Researcher: The target is a protein tyrosine phosphatase from Chloroherpeton thalassium: MSFPEIVVQRRVRLLTENRRSILFICTANSIRSQIAEAIVNAKSDQLIAYSAGIRPVGFVDGRVVDVMAEIGISMDSHESKGLDEFKDKQVDISITMCGTAYAQCPYWLYDSSLSGHWGFKDVSRKGKSAFRHLRDQIQVHIQKFLVEYSPELTDEEVKALLRKHML

The starting design is an 88-residue minibinder: MSDLEKAKEILEVLKEELEELKKSGDEEAIEAVQYQIDQSEYAIEKLENGEPTKSDLKMIEYMEKALELAESGDSEAYREMMRQMSSN

Co-folded model of the target and the binder:
Amino acid sequence: MSFPEIVVQRRVRLLTENRRSILFICTANSIRSQIAEAIVNAKSDQLIAYSAGIRPVGFVDGRVVDVMAEIGISMDSHESKGLDEFKDKQVDISITMCGTAYAQCPYWLYDSSLSGHWGFKDVSRKGKSAFRHLRDQIQVHIQKFLVEYSPELTDEEVKALLRKHML
Amino acid sequence: MSDLEKAKEILEVLKEELEELKKSGDEEAIEAVQYQIDQSEYAIEKLENGEPTKSDLKMIEYMEKALELAESGDSEAYREMMRQMSSN
């Protein structure tokens, strides 16, 4: 295979095959993991994001919907859902976002994915301004990760990146 | 019943339960009920302003299901649903 063919073939893989999936996990899948999913899908064409809950509540927190709309991101297609929906899907990266999710995430997911932890505080008992602040904190963290992420990274390099950005 | 009337009834039931829970001192259940009071108050504000979202309406449906369990005497199933909210 010539050098030009190698370059073309690699570029095609990056554009069509090399979009890793990233799964954000919290307990109810109503606040933190929903924000993270929405931000990655809005800001990156190099990852496809999903979210799930250890024990999903079945709805997205209304304050999350409203603060995401303030920055032009619709949550209309989002749903609170369980990890069982992902048993038969390719999950390349999994990120727990609270201590309960970190402690209770099932073994099959840890065994099959590159795992990270981005812990954020629970704001569920606070006013809407705390939801905006949480949204902004998650956005800043994700932007720092996305600046360094590329589909060209090996799995070992992604593991190192996840350790570097652990929160 | 309108969605607004449902949300107001949910809020009233939750406030009554909070008062009972304070007597027992079950802090985890108190936190769960207080979270749901906050959600119900937010939904009422949205409904009164004519701006409910799909998620606001789904939250009301979730709470109606929880209250049906309580009314049928399945107190443990009700409390389990409420506890899931506080661990977000």

How does it sit?

Modeller: Every structure and binding outcome here is computed, not measured. On binder helix 2, Tyr35 hydrogen-bonds to target Asp61, Gln39 to Arg63 and Tyr42 to Asp66, while Asp38 and Lys46 form salt bridges with Arg125 and Asp66. Binder Met59, Tyr62 and Met85 gather around target Phe59, Thr53 rests on target Val65, and the binder's tail reaches the loop from Thr27 to Arg32.

Researcher: How do you rate M59S with Y62F?

Modeller: Harmful, most likely. Both helix 3 positions still touch target Phe59, and binder Phe62 keeps target Val57. Serine may cover the target's ring too thinly, but the contacts don't separate the two mutations.

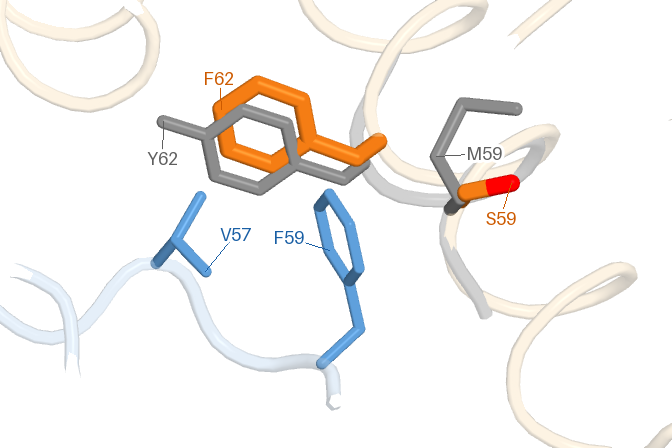
M59S and Y62F beside target Val57 and Phe59, with old side chains gray, new ones orange and target residues blue. These views use one predicted model apiece and draw its polar contacts as dashes; the text follows the consensus of the predictions, so the two can differ.

Researcher: Would K46R with Y62F be a stronger or weaker candidate?

Modeller: Much weaker, the predictions suggest. Binder Arg46 keeps the bridge to Asp66 and adds Val65, but Phe62 leaves target Phe59 and only grazes Val57. Binder Gln34 and Asp38 also lose Arg125, which may outweigh the new contacts.

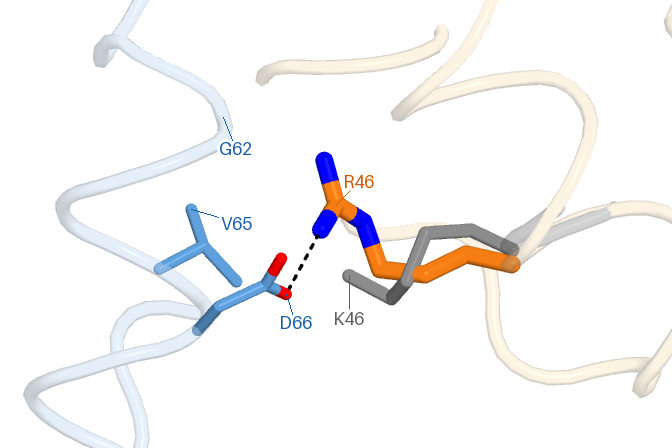
K46R near target Gly62, Val65 and Asp66, with the old binder laid onto the new pose.

Researcher: What's the verdict on Y42E with M59V?

Modeller: Very unfavorable: much weaker predicted binding, with no reliable placement on the target. Binder Tyr42 lies against Gly62, Arg63 and Asp66; glutamate there could repel Asp66, though valine's shorter reach toward target Phe59 may also matter.

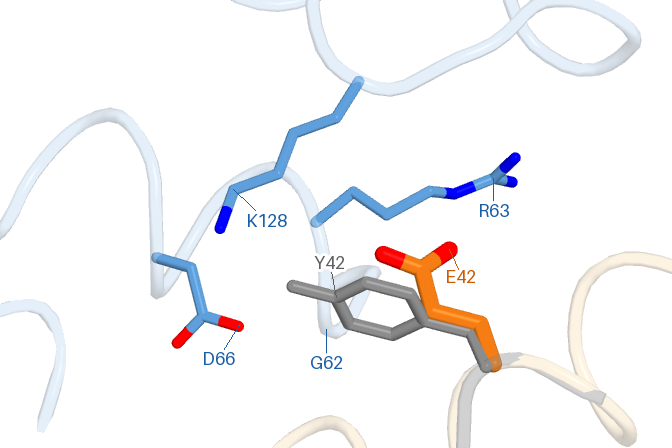
Y42E near target Gly62, Arg63, Asp66 and Lys128, with the mutant laid onto the earlier design's pose.

Researcher: How do you rate D38P with Y42Q?

Modeller: Very harmful, most likely, and the pose is again uncertain. The binder gives up its acid facing Arg125 and its ring beside Arg63, and proline could also distort helix 2.

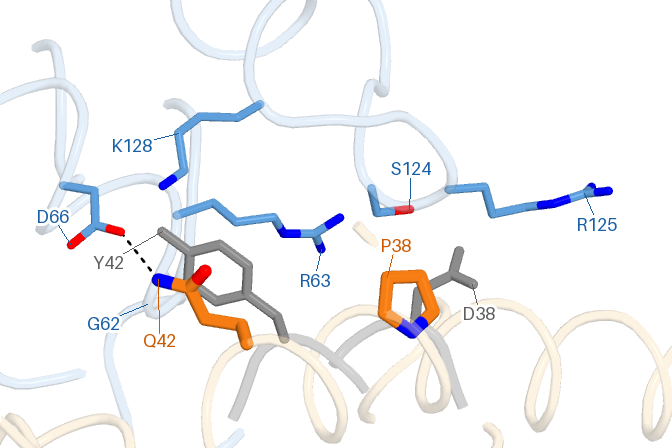
D38P and Y42Q near target Arg63, Asp66 and Arg125.

Researcher: Would D38S alone be stronger or weaker?

Modeller: Weaker, by prediction. Binder Ser38 merely brushes Arg63, and hydrogen bonds from Gln39 and Asn88 disappear. Losing the salt bridge with target Arg125 is the likeliest cause.

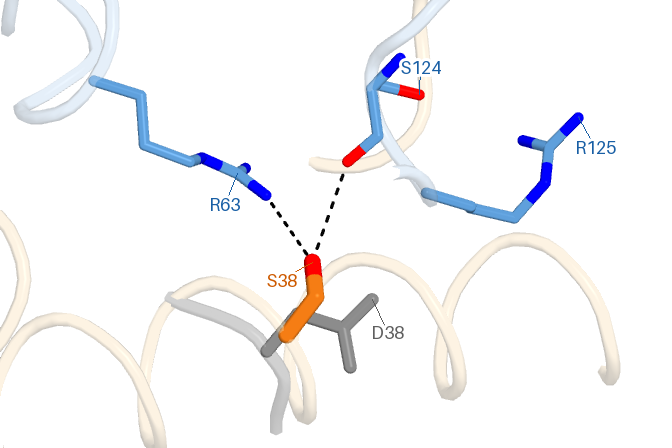
D38S near target Arg63, Ser124 and Arg125.

Researcher: What's the verdict on S86G?

Modeller: Unfavorable: weaker predicted binding. Neither residue steadily touches the target, and losing binder Gln34's contact with Arg125 explains little. Glycine might loosen the end of helix 4.

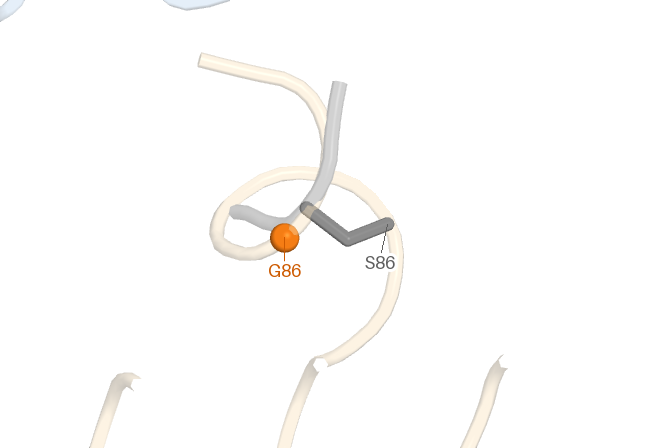
S86G, with no target residue close enough to draw.

Researcher: How do you rate Q39F?

Modeller: Harmful, most likely. The ring meets target Phe59, Asp61 and Arg63, but cannot make glutamine's hydrogen bond to Arg63, and binder Asp38 loses its salt bridge. The added packing apparently doesn't compensate.

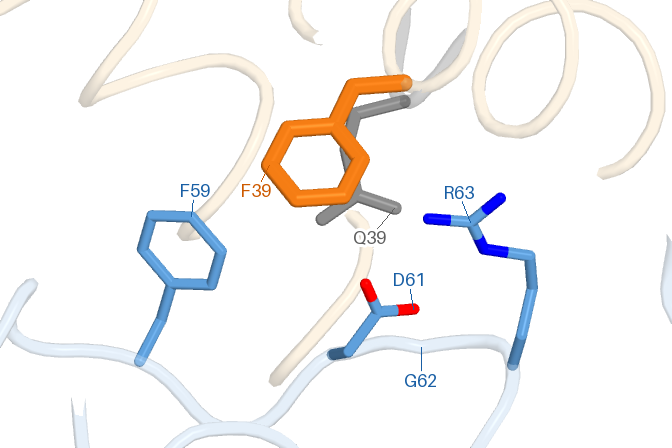
Q39F among target Phe59, Asp61, Gly62 and Arg63.

Researcher: Would Y35K with M59F be stronger or weaker?

Modeller: Stronger, the predictions suggest, and it becomes the best design so far. Binder position 35 trades its hydrogen bond to Asp61 for a salt bridge with Asp122, still touching Arg125. The new phenylalanine meets target Phe59, joined by binder Lys58, and Gln84 bonds to the backbone of target Pro56, though Gln39 loses its bond to Arg63. Either mutation, or both, could be responsible.

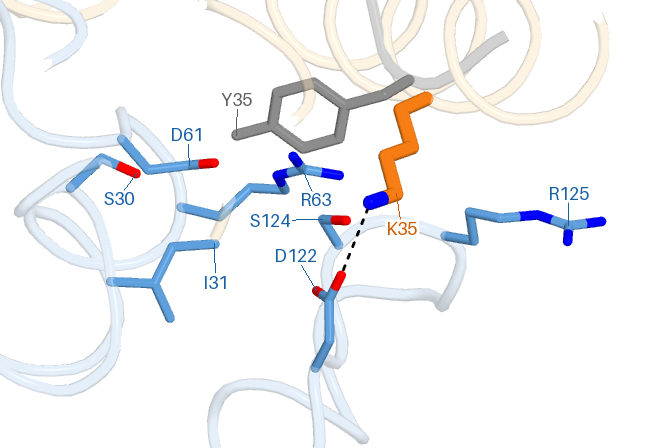
Y35K near target Asp61, Asp122, Ser124 and Arg125.

Researcher: What's the verdict on adding Q39E and Q84Y?

Modeller: Very unfavorable: much weaker predicted binding. Binder Tyr84 keeps the Pro56 bond and adds packing from Arg55 to Val57. But where Gln39 makes only glancing contacts, glutamate puts a negative charge beside target Asp61, a plausible penalty.

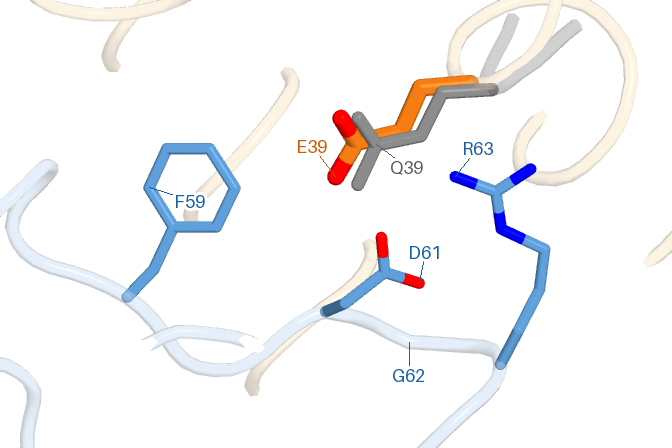
Q39E near target Phe59, Asp61, Gly62 and Arg63.

Researcher: How do you rate T53Y with N88Y?

Modeller: Very harmful, most likely; no dependable pose emerges. Binder Thr53 fits against Val65, and Asn88 hydrogen-bonds to Ser30, Ser124 and Arg32. Either site may lack room for tyrosine.

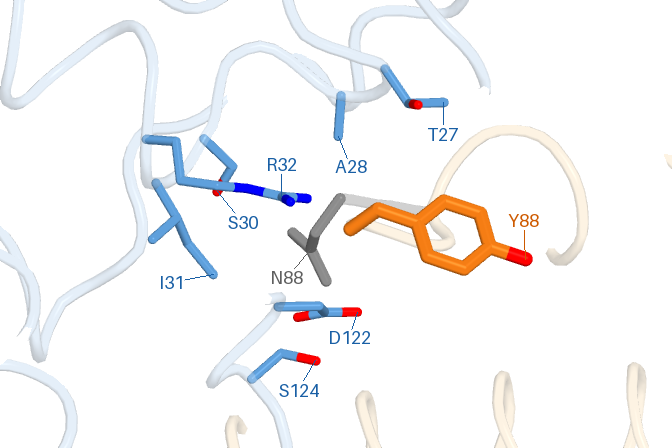
N88Y near target Ser30, Ile31, Arg32 and Ser124.

Researcher: Would T53S with F59S be stronger or weaker?

Modeller: Much weaker, by prediction. Without threonine's methyl group, binder Ser53 scarcely reaches Val65. Ser59 still touches target Phe59 but offers far less surface, so both mutations probably thin the hydrophobic contact.

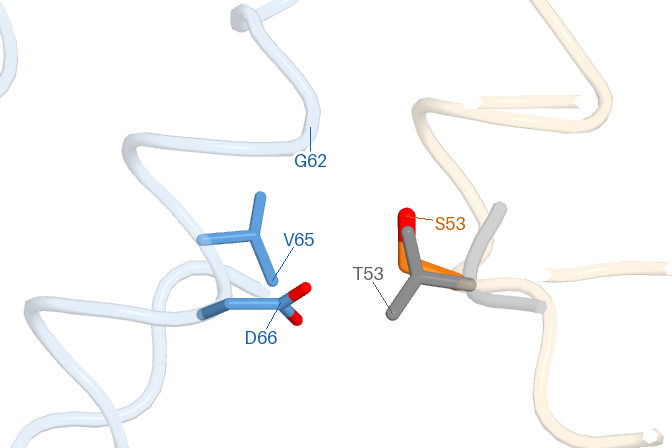
T53S near target Gly62, Val65 and Asp66.

Researcher: What's the verdict on F59M?

Modeller: Very unfavorable: much weaker predicted binding. Methionine still meets target Phe59, but binder Lys58 loses that ring and Tyr62 loses Gly58, while Tyr42 gains contacts. This single reversal shows that the binder's phenylalanine matters in this background, perhaps because a rigid ring organizes the patch.

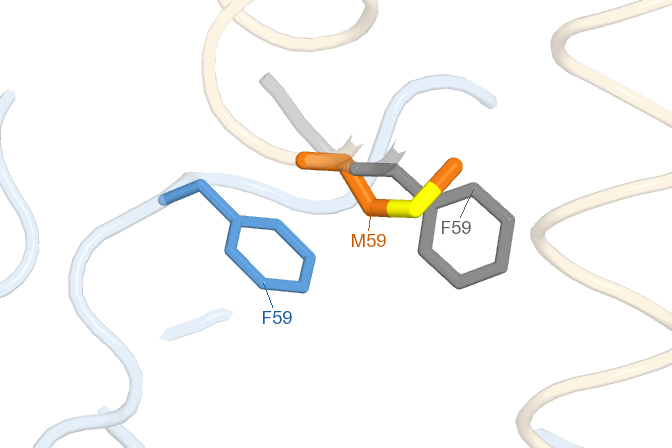
F59M beside target Phe59.

Researcher: How do you rate Q39Y?

Modeller: Beneficial, most likely, and it joins Y35K and M59F in the best design so far. Glancing contacts give way to packing against target Asp61 and Arg63 and a hydrogen bond to the Gly62 backbone. Binder Tyr62 and Gln84 also gain Val57. The hydroxyl may explain why tyrosine fares better than phenylalanine, although Q39F sits in a different background.

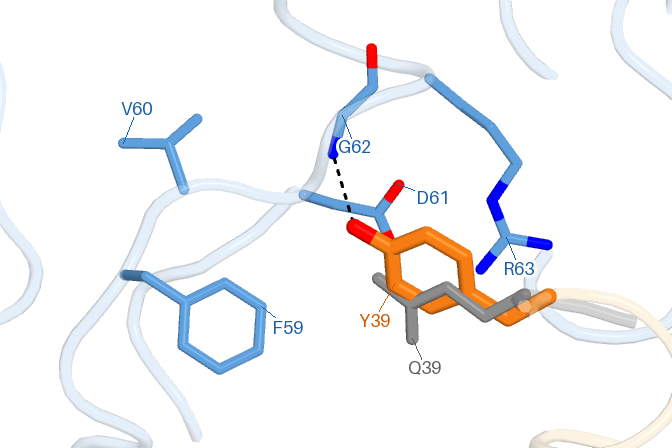
Q39Y among target Phe59, Asp61, Gly62 and Arg63.

Researcher: Would S87P be stronger or weaker?

Modeller: Much weaker, the predictions suggest. Binder Ser87 rests on target Thr27, whereas proline only skims several residues. Binder Tyr39 loses Arg63 and Tyr62 loses Val57, so a stiffer tail may shift the whole fit.

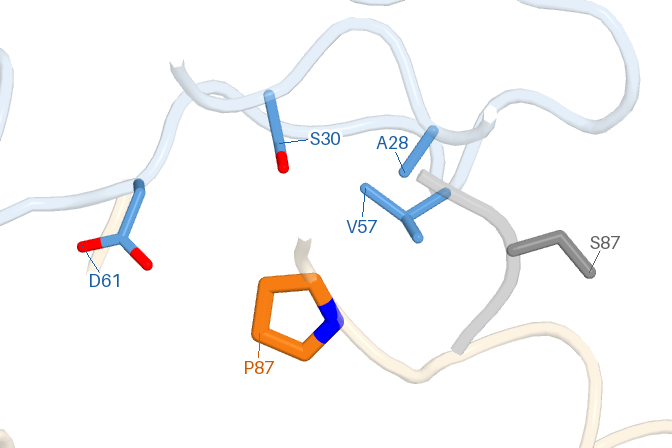
S87P near target Ala28, Ser30, Val57 and Asp61, with the old binder laid onto the new pose.

Researcher: What's the verdict on K35Q with Y39F?

Modeller: Very unfavorable: much weaker predicted binding and no trustworthy pose. The binder loses both the charge that pairs with Asp122 and the hydroxyl available to Gly62, so their costs can't be separated.

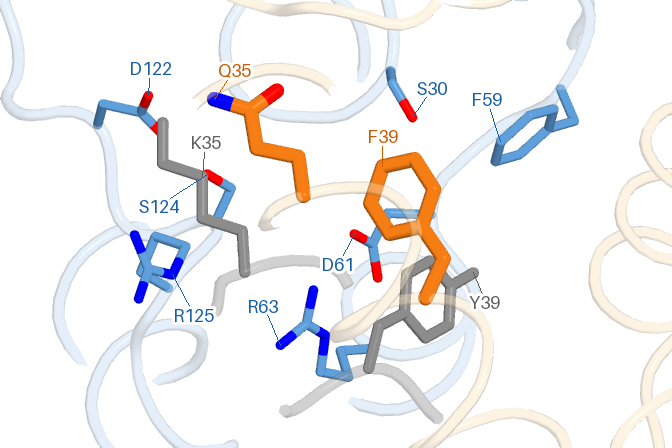
K35Q and Y39F near target Asp61, Arg63, Asp122 and Arg125.

Researcher: How do you rate Y39R with N88K?

Modeller: Very harmful, most likely. Binder Arg39 bridges to Asp61 but crowds the equally positive Arg63 and gives up the Gly62 bond. Lys88 keeps only its backbone bond to Arg32, losing Ser30, Ile31 and Ser124. Either could do the damage.

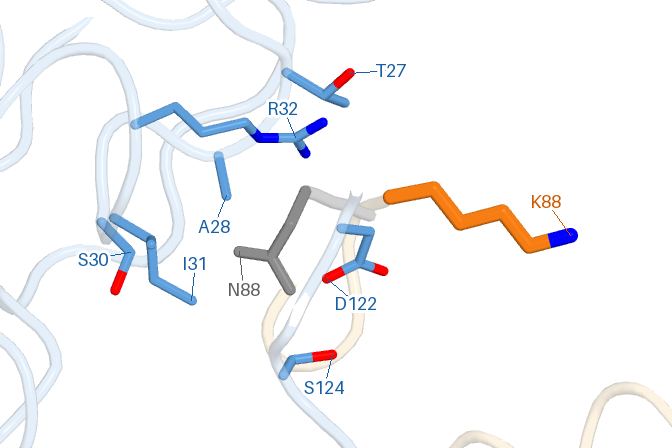
N88K near target Ser30, Ile31, Arg32 and Ser124.

Researcher: Would F59L with Y62H be stronger or weaker?

Modeller: Much weaker, by prediction. Leucine still touches target Phe59, but binder His62 exchanges that ring and Val57 for Gly58, and Tyr39 loses its hydrogen bond. The patch seems to prefer larger aromatic partners.

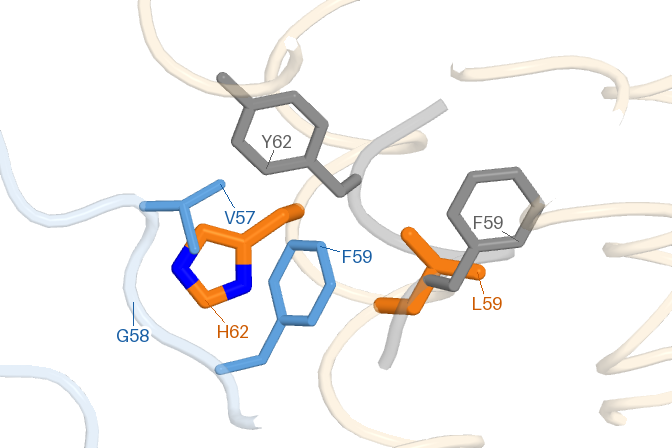
F59L and Y62H beside target Val57, Gly58 and Phe59.

Researcher: What's the verdict on K46A with D56N?

Modeller: Very unfavorable: much weaker predicted binding. Asparagine removes the binder's negative charge near target Asp66, but alanine removes the salt bridge to it, and neither makes steady contact. The bridge probably matters more than the repulsion.

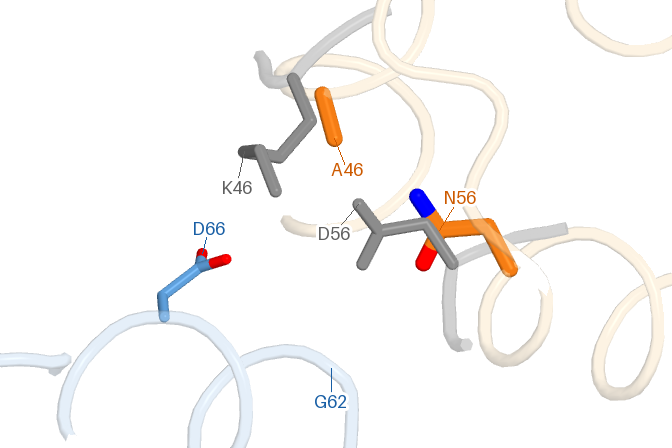
K46A and D56N near target Gly62 and Asp66.

Researcher: Which design is best overall?

Modeller: The one carrying Y35K, Q39Y and M59F. It is predicted to bind far better than the start, with a confidently modelled interface: MSDLEKAKEILEVLKEELEELKKSGDEEAIEAVQKQIDYSEYAIEKLENGEPTKSDLKFIEYMEKALELAESGDSEAYREMMRQMSSN

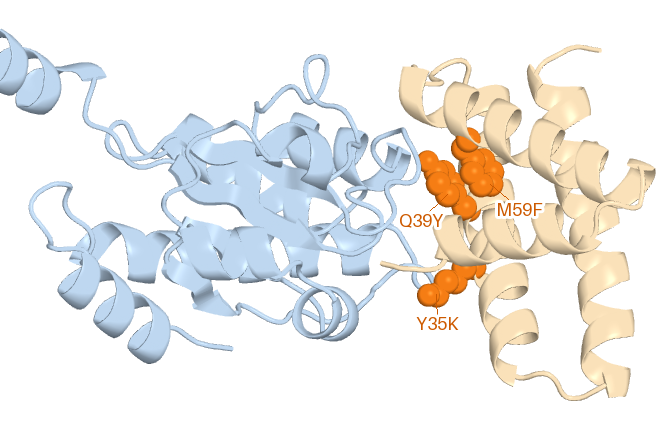
The final complex, with the target pale blue, the binder pale orange and the side chains that differ from the start as orange spheres.

Researcher: What does this target want from a binder?

Modeller: The predictions favor aromatic cover for target Val57 and Phe59, supplied by binder Phe59 and Tyr62 with Met85 alongside. At binder position 39 they favor tyrosine, which packs between Asp61 and Arg63 and bonds to Gly62. They also favor keeping Asp38 opposite Arg125, Lys35 opposite Asp122, Tyr42 and Lys46 at Asp66, Thr53 on Val65, and small polar residues in the tail, although several of these preferences rest on paired mutations.

They discourage smaller side chains at binder position 59, glycine at 86 and proline at 87. With less certainty, they also discourage charge at 39, replacing Tyr42, and bulk at 53 or 88.